# Nanobody variants against a Paenibacillus WXG100 protein

The target was a WXG100 family type VII secretion target from Paenibacillus.

Target sequence: MISKIVIEVADLMKAERELHGLIQKLQQNELHVKTIIGGISDWKGQSADELRNRLVPFYQGIQKQIKQIELHQMDLVKYTYRMKQADRQ

Starting nanobody, numbered sequentially along the chain: EVQLVESGGGLVQPGGSLRLSCAASGFTFPVYLMSWVRQAPGKGLEWVATIFQSSGYIDYVDSVKGRFTISRDNAKKSLYLQMNSLRAEDTAVYYCAKVSFAQGLFDYRGQGTLVTVSS

A model of the two together, with the target as the first chain:
């Protein structure tokens, strides 16, 4: 029965789609926060400084999450490639 | 339907430069790791370079380090390869590819663009 390999690929494809959906949502949030920060760039005062002090680290946090997902994807690509090489007959 | 259209190849002398472009459509380009791969006449497919979605991590095969630069523009759904100091061994058909861990390594759909490095 050769369906085991096909089932594993289908599960991996589903996981990949879900990860890409997560990346897309994070990229949308990244853009939204960047836009807010840009929109208040000329706003002056202590309240504006406090808001920027909270928004900038949040923006950077989103960027770090995207990079971590990217690194894990590359590790999975390398792992899957090795598994396909080992399974060849 | 995924489409990847490579362009910018041609005939160039050793030591010359070329810039390859890849126009992508039919998938959500910004969420994919992207690569350039190449195939020399009569040879297998060789990985050249990979760039992350954010452009924060880039990797090259050793033979092109310092000479080739991969870049991307997510807004234009475009991938680029700047090739400097070209050598005869860089002669190949170059393909851009989206990277998928579920499907293996590289999913390329275009006809590629031929780069010929010859005196």
């Amino acid at each position: 029965m050769i369906s085991k390999i096909v089932i594993e690929v289908a599960d991996l494809m589903k996981a990949e789609r879900e990860l890409h959906g997560l990346i897309q949502k994070l990229q949308q949030n990244e853009l939204h926060v960047k836009t807010i920060i840009g929109g208040i760039s000329d706003w002056k005062g202590q309240s504006a400084d406090e808001l920027r002090n909270r928004l900038v680290p949040f923006y950077q946090g989103i960027q770090k999450q995207i990079k971590q997902i990217e690194l894990h994807q590359m590790d999975l690509v390398k792992y899957t490639y090795r598994m396909k090489q080992a399974d060849r007959q | 339907e995924v489409q990847l259209v490579e362009s910018g190849g041609g005939l160039v002398q050793p030591g010359g430069s070329l810039r390859l472009s890849c126009a992508a459509s039919g998938f959500t380009f910004p969420v994919y790791l992207m690569s350039w791969v190449r195939q020399a006449p009569g040879k297998g497919l060789e990985w050249v370079a990979t760039i992350f979605q954010s452009s924060g991590y880039i990797d090259y095969v050793d033979s092109v380090k310092g000479r080739f630069t991969i870049s991307r523009d997510n807004a234009k759904k475009s991938l680029y390869l700047q090739m400097n100091s070209l050598r005869a061994e860089d002669t190949a058909v170059y393909y851009c590819a989206k990277v998928s861990f579920a499907q293996g390594l590289f999913d390329y759909r275009g006809q590629g663009t031929l780069v010929t490095v010859s005196s």

Nothing here was measured; every structure and outcome was a computed prediction.

## 1. Glycine 56 to aspartate

Benchmarked against the starting design, which served as the first reference, the glycine 56 to aspartate variant ranked about equally for predicted binding. Gly56, in the binder's CDR2 loop, had only grazed target Lys67. Aspartate formed a salt bridge with that lysine, while binder Phe52 lost its packing on target Leu71. Gain and loss may have cancelled, and the swap was not kept.

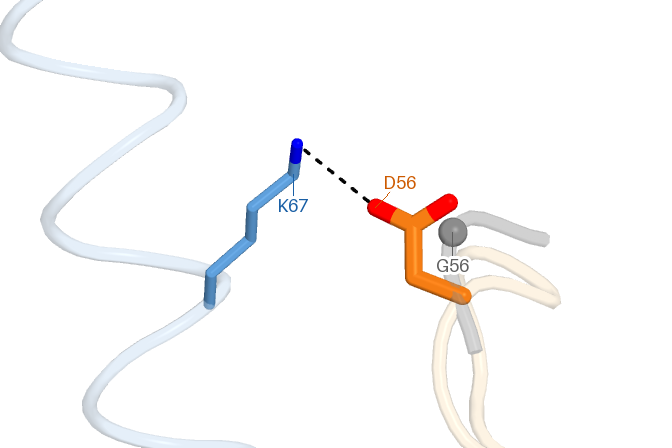
Glycine 56 (gray) to aspartate (orange), with target Lys67 in blue. The close-ups each come from a single predicted structure, whose polar contacts are dashed; the text counts only contacts that most of the models share.

## 2. Leucine 105 to isoleucine

With leucine 105 changed to isoleucine, the binder's modelled hold on the target was essentially unchanged. In CDR3, Leu105 had rested against target Val77 and Tyr81, whereas isoleucine only brushed Val77. New contacts elsewhere may have compensated: binder Thr50 and Phe106 packed against target Met74 and Tyr81 respectively, and binder Asp59 formed a salt bridge with target Lys78. Leucine stayed.

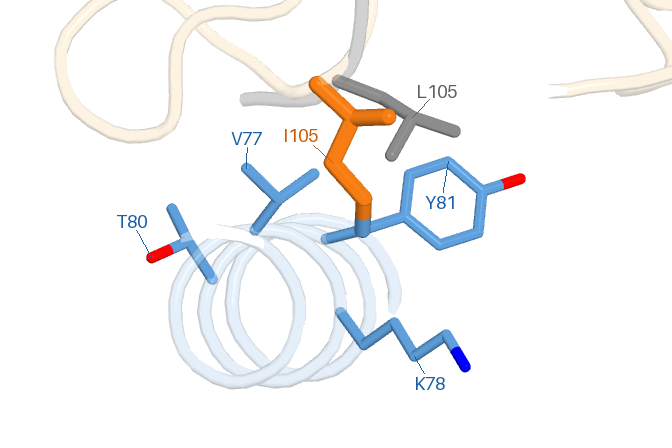
Leucine 105 to isoleucine, with target Val77, Lys78, Thr80 and Tyr81.

## 3. Phenylalanine 101 to leucine

With phenylalanine 101 changed to leucine, the predicted complex seemed about as tightly bound. This CDR3 phenylalanine had lain against target Leu12, Glu16, Leu19, Leu76 and Val77, its backbone hydrogen bonding to Glu16 and Thr80. Leucine preserved only the Glu16 bond and the packing on Leu76 and Val77, suggesting that this smaller footprint sufficed. The reference kept phenylalanine.

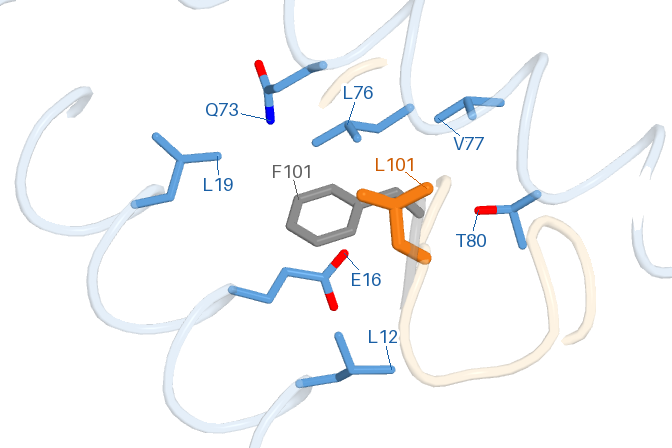
Phenylalanine 101 to leucine, among target Leu12, Glu16, Leu19, Leu76, Val77 and Thr80.

## 4. Valine 99 to tyrosine

Swapping valine 99 to tyrosine left the nanobody a comparable binder in the prediction. Val99, in CDR3, had scarcely reached target Glu16 and Val77. Tyrosine packed against Val77 and hydrogen bonded to target Thr80. Elsewhere, binder Phe52 traded target Leu71 for Gln73, while binder Leu33 and Leu105 lost their packing on Gln73 and Val77 respectively. The ring seemed mainly to redistribute contacts, and it was not adopted.

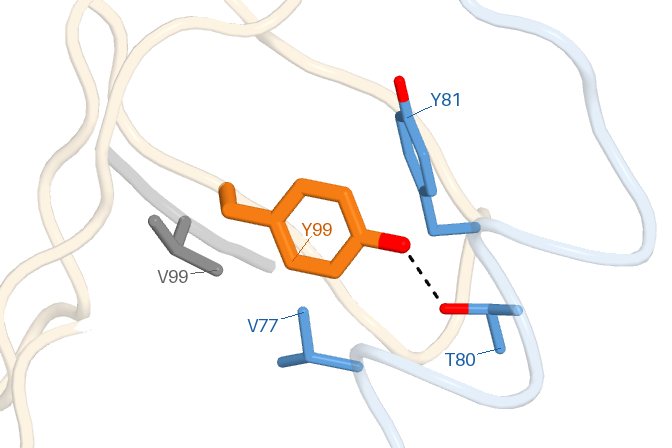
Valine 99 to tyrosine, with target Val77, Thr80 and Tyr81.

## 5. Proline 30 to serine

Predicted binding by the proline 30 to serine variant surpassed that of the reference. Pro30, in CDR1, had hydrogen bonded to target Gln27 through its backbone alone. Serine kept that bond and also engaged the glutamine's amide with its hydroxyl, a plausible source of the gain. Binder Thr50 also settled against target Met74. This design became the reference.

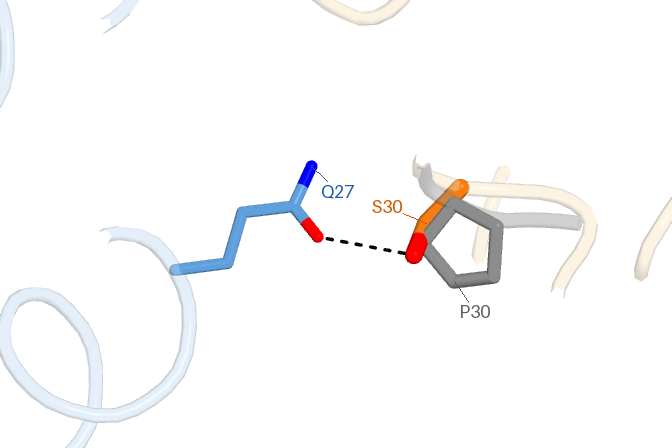
Proline 30 to serine, beside target Gln27.

## 6. Valine 31 to asparagine

Given the swap of valine 31 to asparagine, binding was expected to diminish. Val31, in CDR1, had nestled against His20, Ile23 and Gln24 along a target helix. The variant could not be placed reliably, so its contacts were unknown, but a polar amide probably suited the surface around Ile23 less well than a compact nonpolar group. Valine was retained.

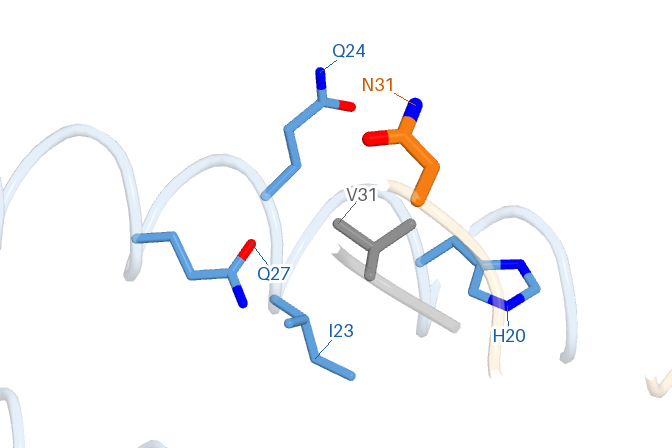
Valine 31 to asparagine, with target His20, Ile23, Gln24 and Gln27.

## 7. Glutamine 103 to alanine

Set against the reference, the glutamine 103 to alanine variant ranked lower for predicted binding. Gln103, in CDR3, had made only glancing contact with target Met13 and Lys84, and the alanine design gave no dependable bound structure. Such light contacts did not explain the loss. Glutamine stayed.

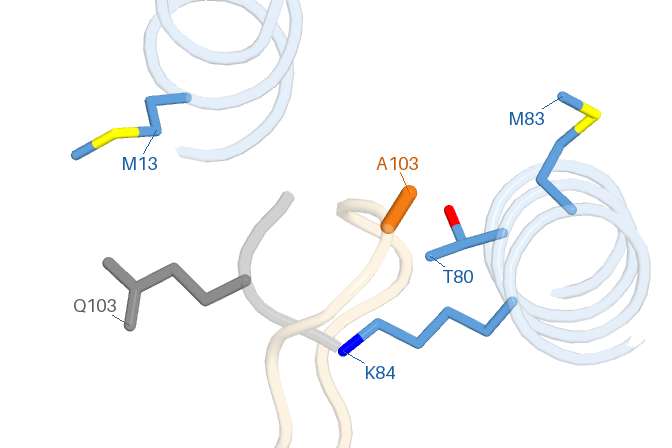
Glutamine 103 to alanine, laid onto the earlier design's pose, with target Met13, Thr80, Met83 and Lys84.

## 8. Serine 30 to aspartate

With serine 30 changed to aspartate, the binder's computed hold on the target loosened. Serine had bonded to target Gln27 through both backbone and side chain; the variant's placement was uncertain. Unlike a hydroxyl, a carboxylate cannot donate a hydrogen bond and is costly to shield from water, either of which might have mattered. Ser30 was carried forward.

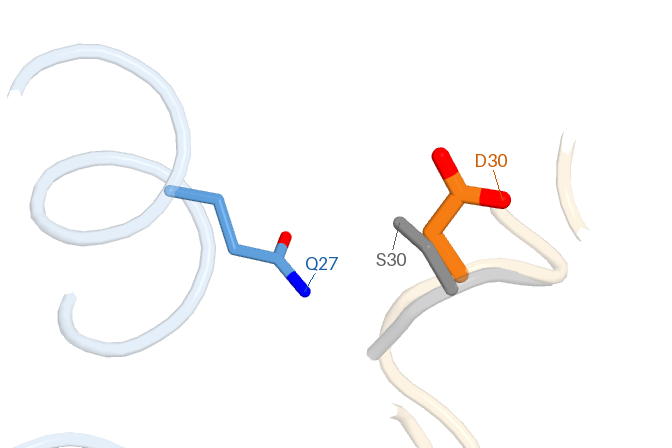
Serine 30 to aspartate, beside target Gln27.

## 9. Leucine 33 to threonine

With leucine 33 changed to threonine, the modelled complex seemed more loosely bound. In the reference, this CDR1 leucine leaned on target Gln73 and Met74. No trustworthy arrangement emerged for the variant, though the shorter, more polar threonine may have been unable to fill the same space. The swap was dropped.

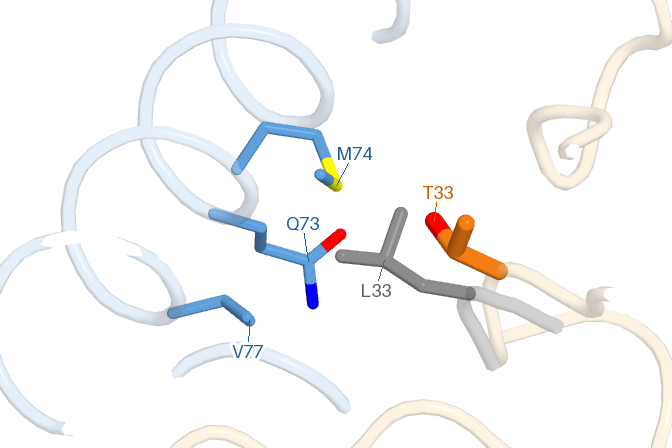
Leucine 33 to threonine, with target Gln73, Met74 and Val77.

## 10. Phenylalanine 101 to aspartate

Swapping phenylalanine 101 to aspartate left the nanobody a far weaker binder in the prediction. The ring had occupied a mostly hydrophobic patch formed by target Leu12, Ala15, Glu16, Leu19, Leu76 and Val77. The variant's contacts could not be established, but aspartate would likely have brought a negative charge into that patch, next to acidic Glu16. Since leucine had been tolerated, hydrophobicity seemed to matter more than aromaticity. Phenylalanine remained.

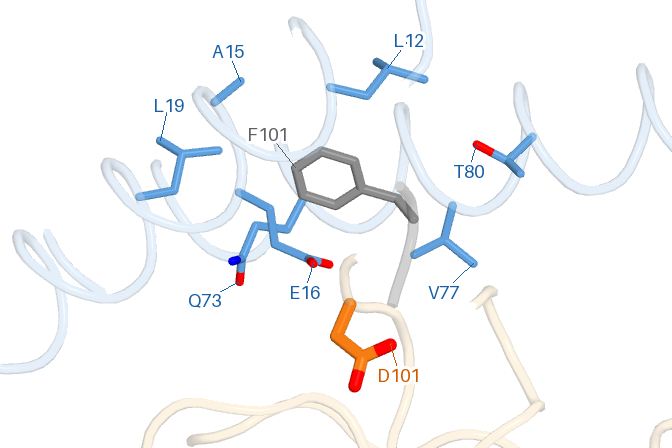
Phenylalanine 101 to aspartate, laid onto the earlier design's pose, with target Leu12, Ala15, Glu16, Leu19 and Val77.

## 11. Tyrosine 57 to glutamate

Predicted binding by the tyrosine 57 to glutamate variant resembled that of the reference. Tyr57, in CDR2, had skimmed target Met74 and Lys78. Glutamate instead lay against target Lys67 and formed a salt bridge with it. As at position 56, pairing with this lysine brought no net benefit, perhaps because water competed for the charges. Tyrosine was kept.

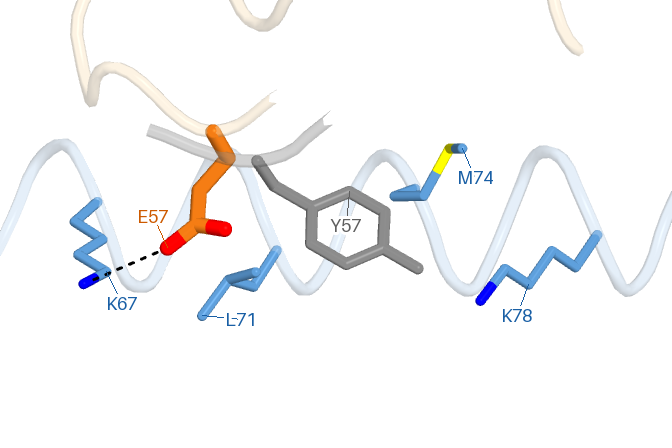
Tyrosine 57 to glutamate, with target Lys67, Leu71, Met74 and Lys78.

## 12. Serine 54 to alanine

Given the swap of serine 54 to alanine, expected binding was about the same. Ser54, in CDR2, had hydrogen bonded to target Glu70 through its backbone and its hydroxyl. Alanine preserved only the backbone bond, implying that the hydroxyl added little in this setting. The reference did not change.

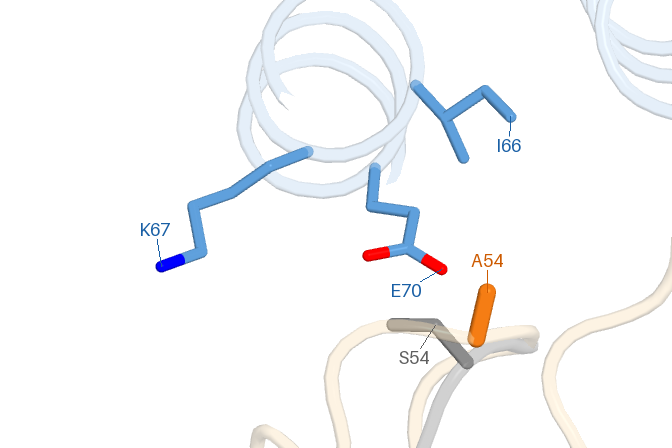
Serine 54 to alanine, with target Ile66, Lys67 and Glu70.

## 13. Valine 31 to leucine

Compared with the reference, the valine 31 to leucine variant ranked lower for computed binding. Valine had fitted against target His20, Ile23 and Gln24, while leucine's position remained in doubt. Leucine is also nonpolar, but longer and differently branched. Together with the asparagine result, this suggested that the site was sensitive to shape as well as polarity. Valine stayed.

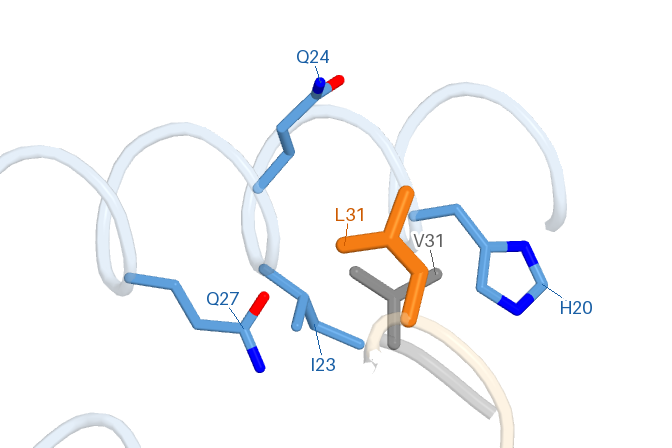
Valine 31 to leucine, with target His20, Ile23, Gln24 and Gln27.

## 14. Valine 99 to tyrosine, alongside Ser30

With valine 99 changed to tyrosine, now in the Ser30 background, the binder's predicted hold loosened. In this reference Val99 already packed against target Val77, and the variant could not be positioned with confidence. The same swap had been neutral when valine made only marginal contact, so there may now have been less room for a ring. It was not kept.

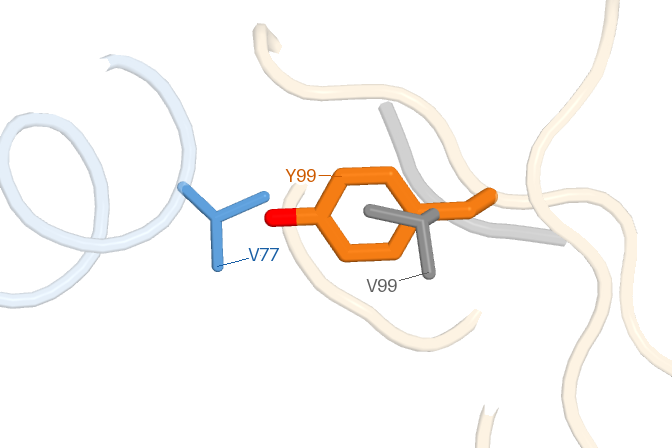
Valine 99 to tyrosine, beside target Val77.

## 15. Tyrosine 32 to histidine

With tyrosine 32 changed to histidine, the computed complex seemed about as tightly bound. Both side chains at this CDR1 position rested on target His20. A smaller aromatic ring apparently served as well as tyrosine's, but offered no advantage, and tyrosine remained.

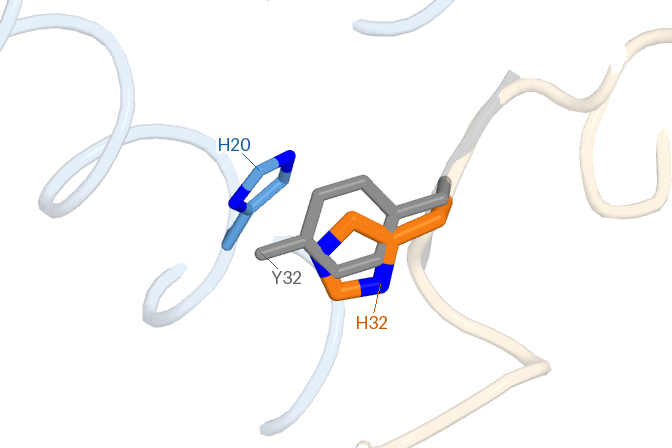
Tyrosine 32 to histidine, beside target His20.

## 16. Tyrosine 32 to arginine

Swapping tyrosine 32 to arginine left the nanobody a weaker binder as modelled. The variant's structure was too uncertain to show whether the packing on target His20 survived. Because histidine had been tolerated, the site probably preferred an aromatic ring to a long, flexible, positively charged chain. The swap was set aside.

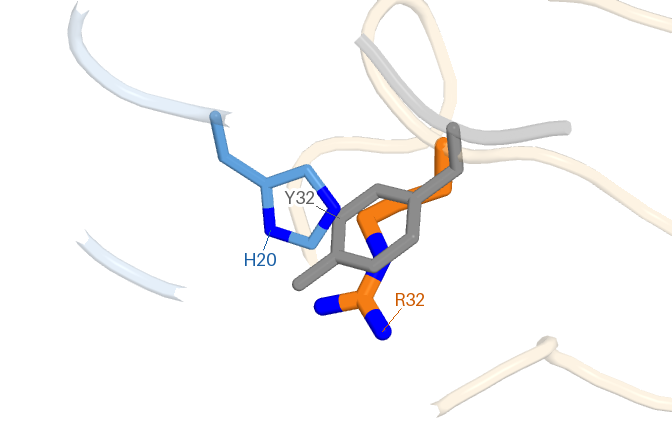
Tyrosine 32 to arginine, beside target His20.

## 17. Phenylalanine 52 to threonine

Predicted binding by the phenylalanine 52 to threonine variant far surpassed that of the reference. Phe52, in CDR2, had covered target Glu70, Leu71 and Met74. Threonine gave up Leu71, still packed against Glu70 and Met74, and added a hydrogen bond to Glu70, which a phenyl ring could not supply.

Elsewhere, the binder's framework residue Trp47 gained packing and a backbone hydrogen bond with target Tyr81, and binder Tyr57 met target Lys67. Binder Leu33 lost its packing on target Met74, as did binder Phe101 on target Glu16 and Leu19. These scattered changes suggested that removing the bulky ring let the nanobody reseat itself. This design became the reference.

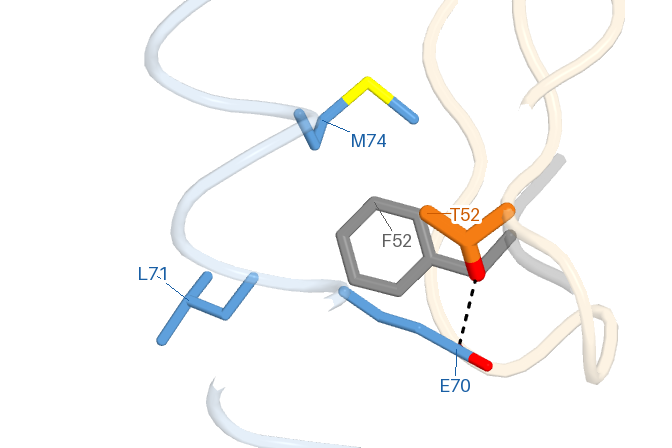
Phenylalanine 52 to threonine, with target Glu70, Leu71 and Met74.

## 18. Glutamine 53 to isoleucine

Given the swap of glutamine 53 to isoleucine, binding was expected to weaken. Gln53, in CDR2, had lain against target Glu70 and hydrogen bonded to target Gln73. Isoleucine packed against target Ile66 and Glu70, and backbone bonds to Glu70 appeared at binder positions 53, 55 and 56. However, the Gln73 bond disappeared, as did binder Ser54's side-chain bond to Glu70 and binder Trp47's backbone bond to target Tyr81. The losses apparently outweighed the gains, and glutamine was retained.

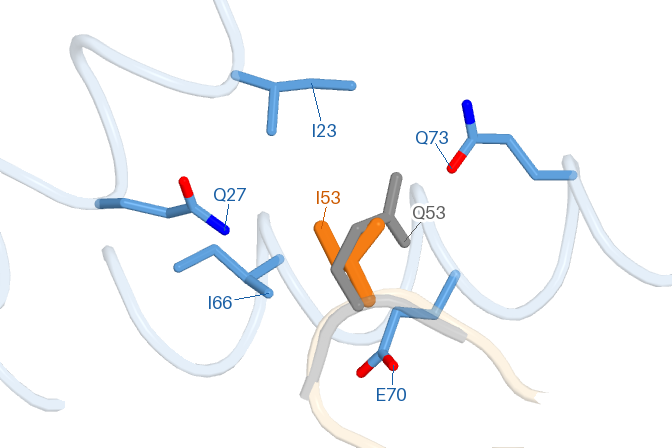
Glutamine 53 to isoleucine, with target Ile23, Gln27, Ile66, Glu70 and Gln73.

## What the predictions favored

The best design combined proline 30 to serine with phenylalanine 52 to threonine. It ranked far above the start for predicted binding, with a confidently modelled interface.

Final sequence: EVQLVESGGGLVQPGGSLRLSCAASGFTFSVYLMSWVRQAPGKGLEWVATITQSSGYIDYVDSVKGRFTISRDNAKKSLYLQMNSLRAEDTAVYYCAKVSFAQGLFDYRGQGTLVTVSS

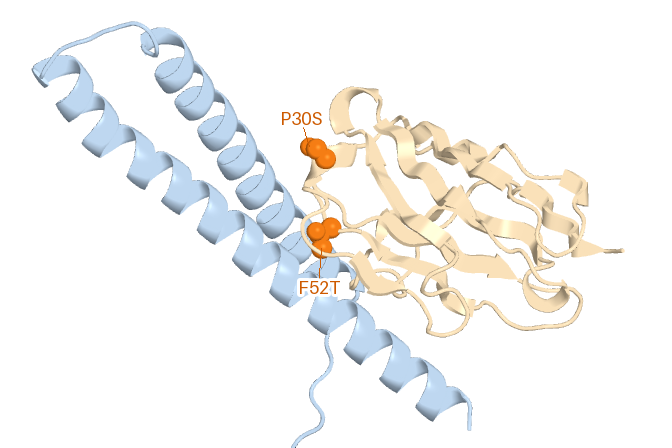
The whole final complex, with the target pale blue, the binder pale orange and side chains that differ from the start as orange spheres.

The predictions favored small hydroxyl-bearing side chains opposite polar groups on the target's helices: binder Ser30 at target Gln27 and, above all, binder Thr52 at target Glu70. They also favored keeping binder Gln53, whose amide bonded to target Gln73.

For packing, CDR1 was best served by a compact valine at 31 against target Ile23, an aromatic ring at 32 against target His20, and leucine at 33. CDR3 called for a sizeable hydrophobic residue at 101 against target Leu76 and Val77, and accepted leucine or isoleucine at 105. In the best design, binder Trp47, Leu105 and Phe106 gathered around target Tyr81.

The predictions argued most strongly against aspartate at binder position 101. They also disfavored aspartate at 30, asparagine or leucine at 31, arginine at 32, threonine at 33, isoleucine at 53, alanine at 103 and, with Ser30 present, tyrosine at 99. Adding a salt bridge to target Lys67 brought no predicted advantage.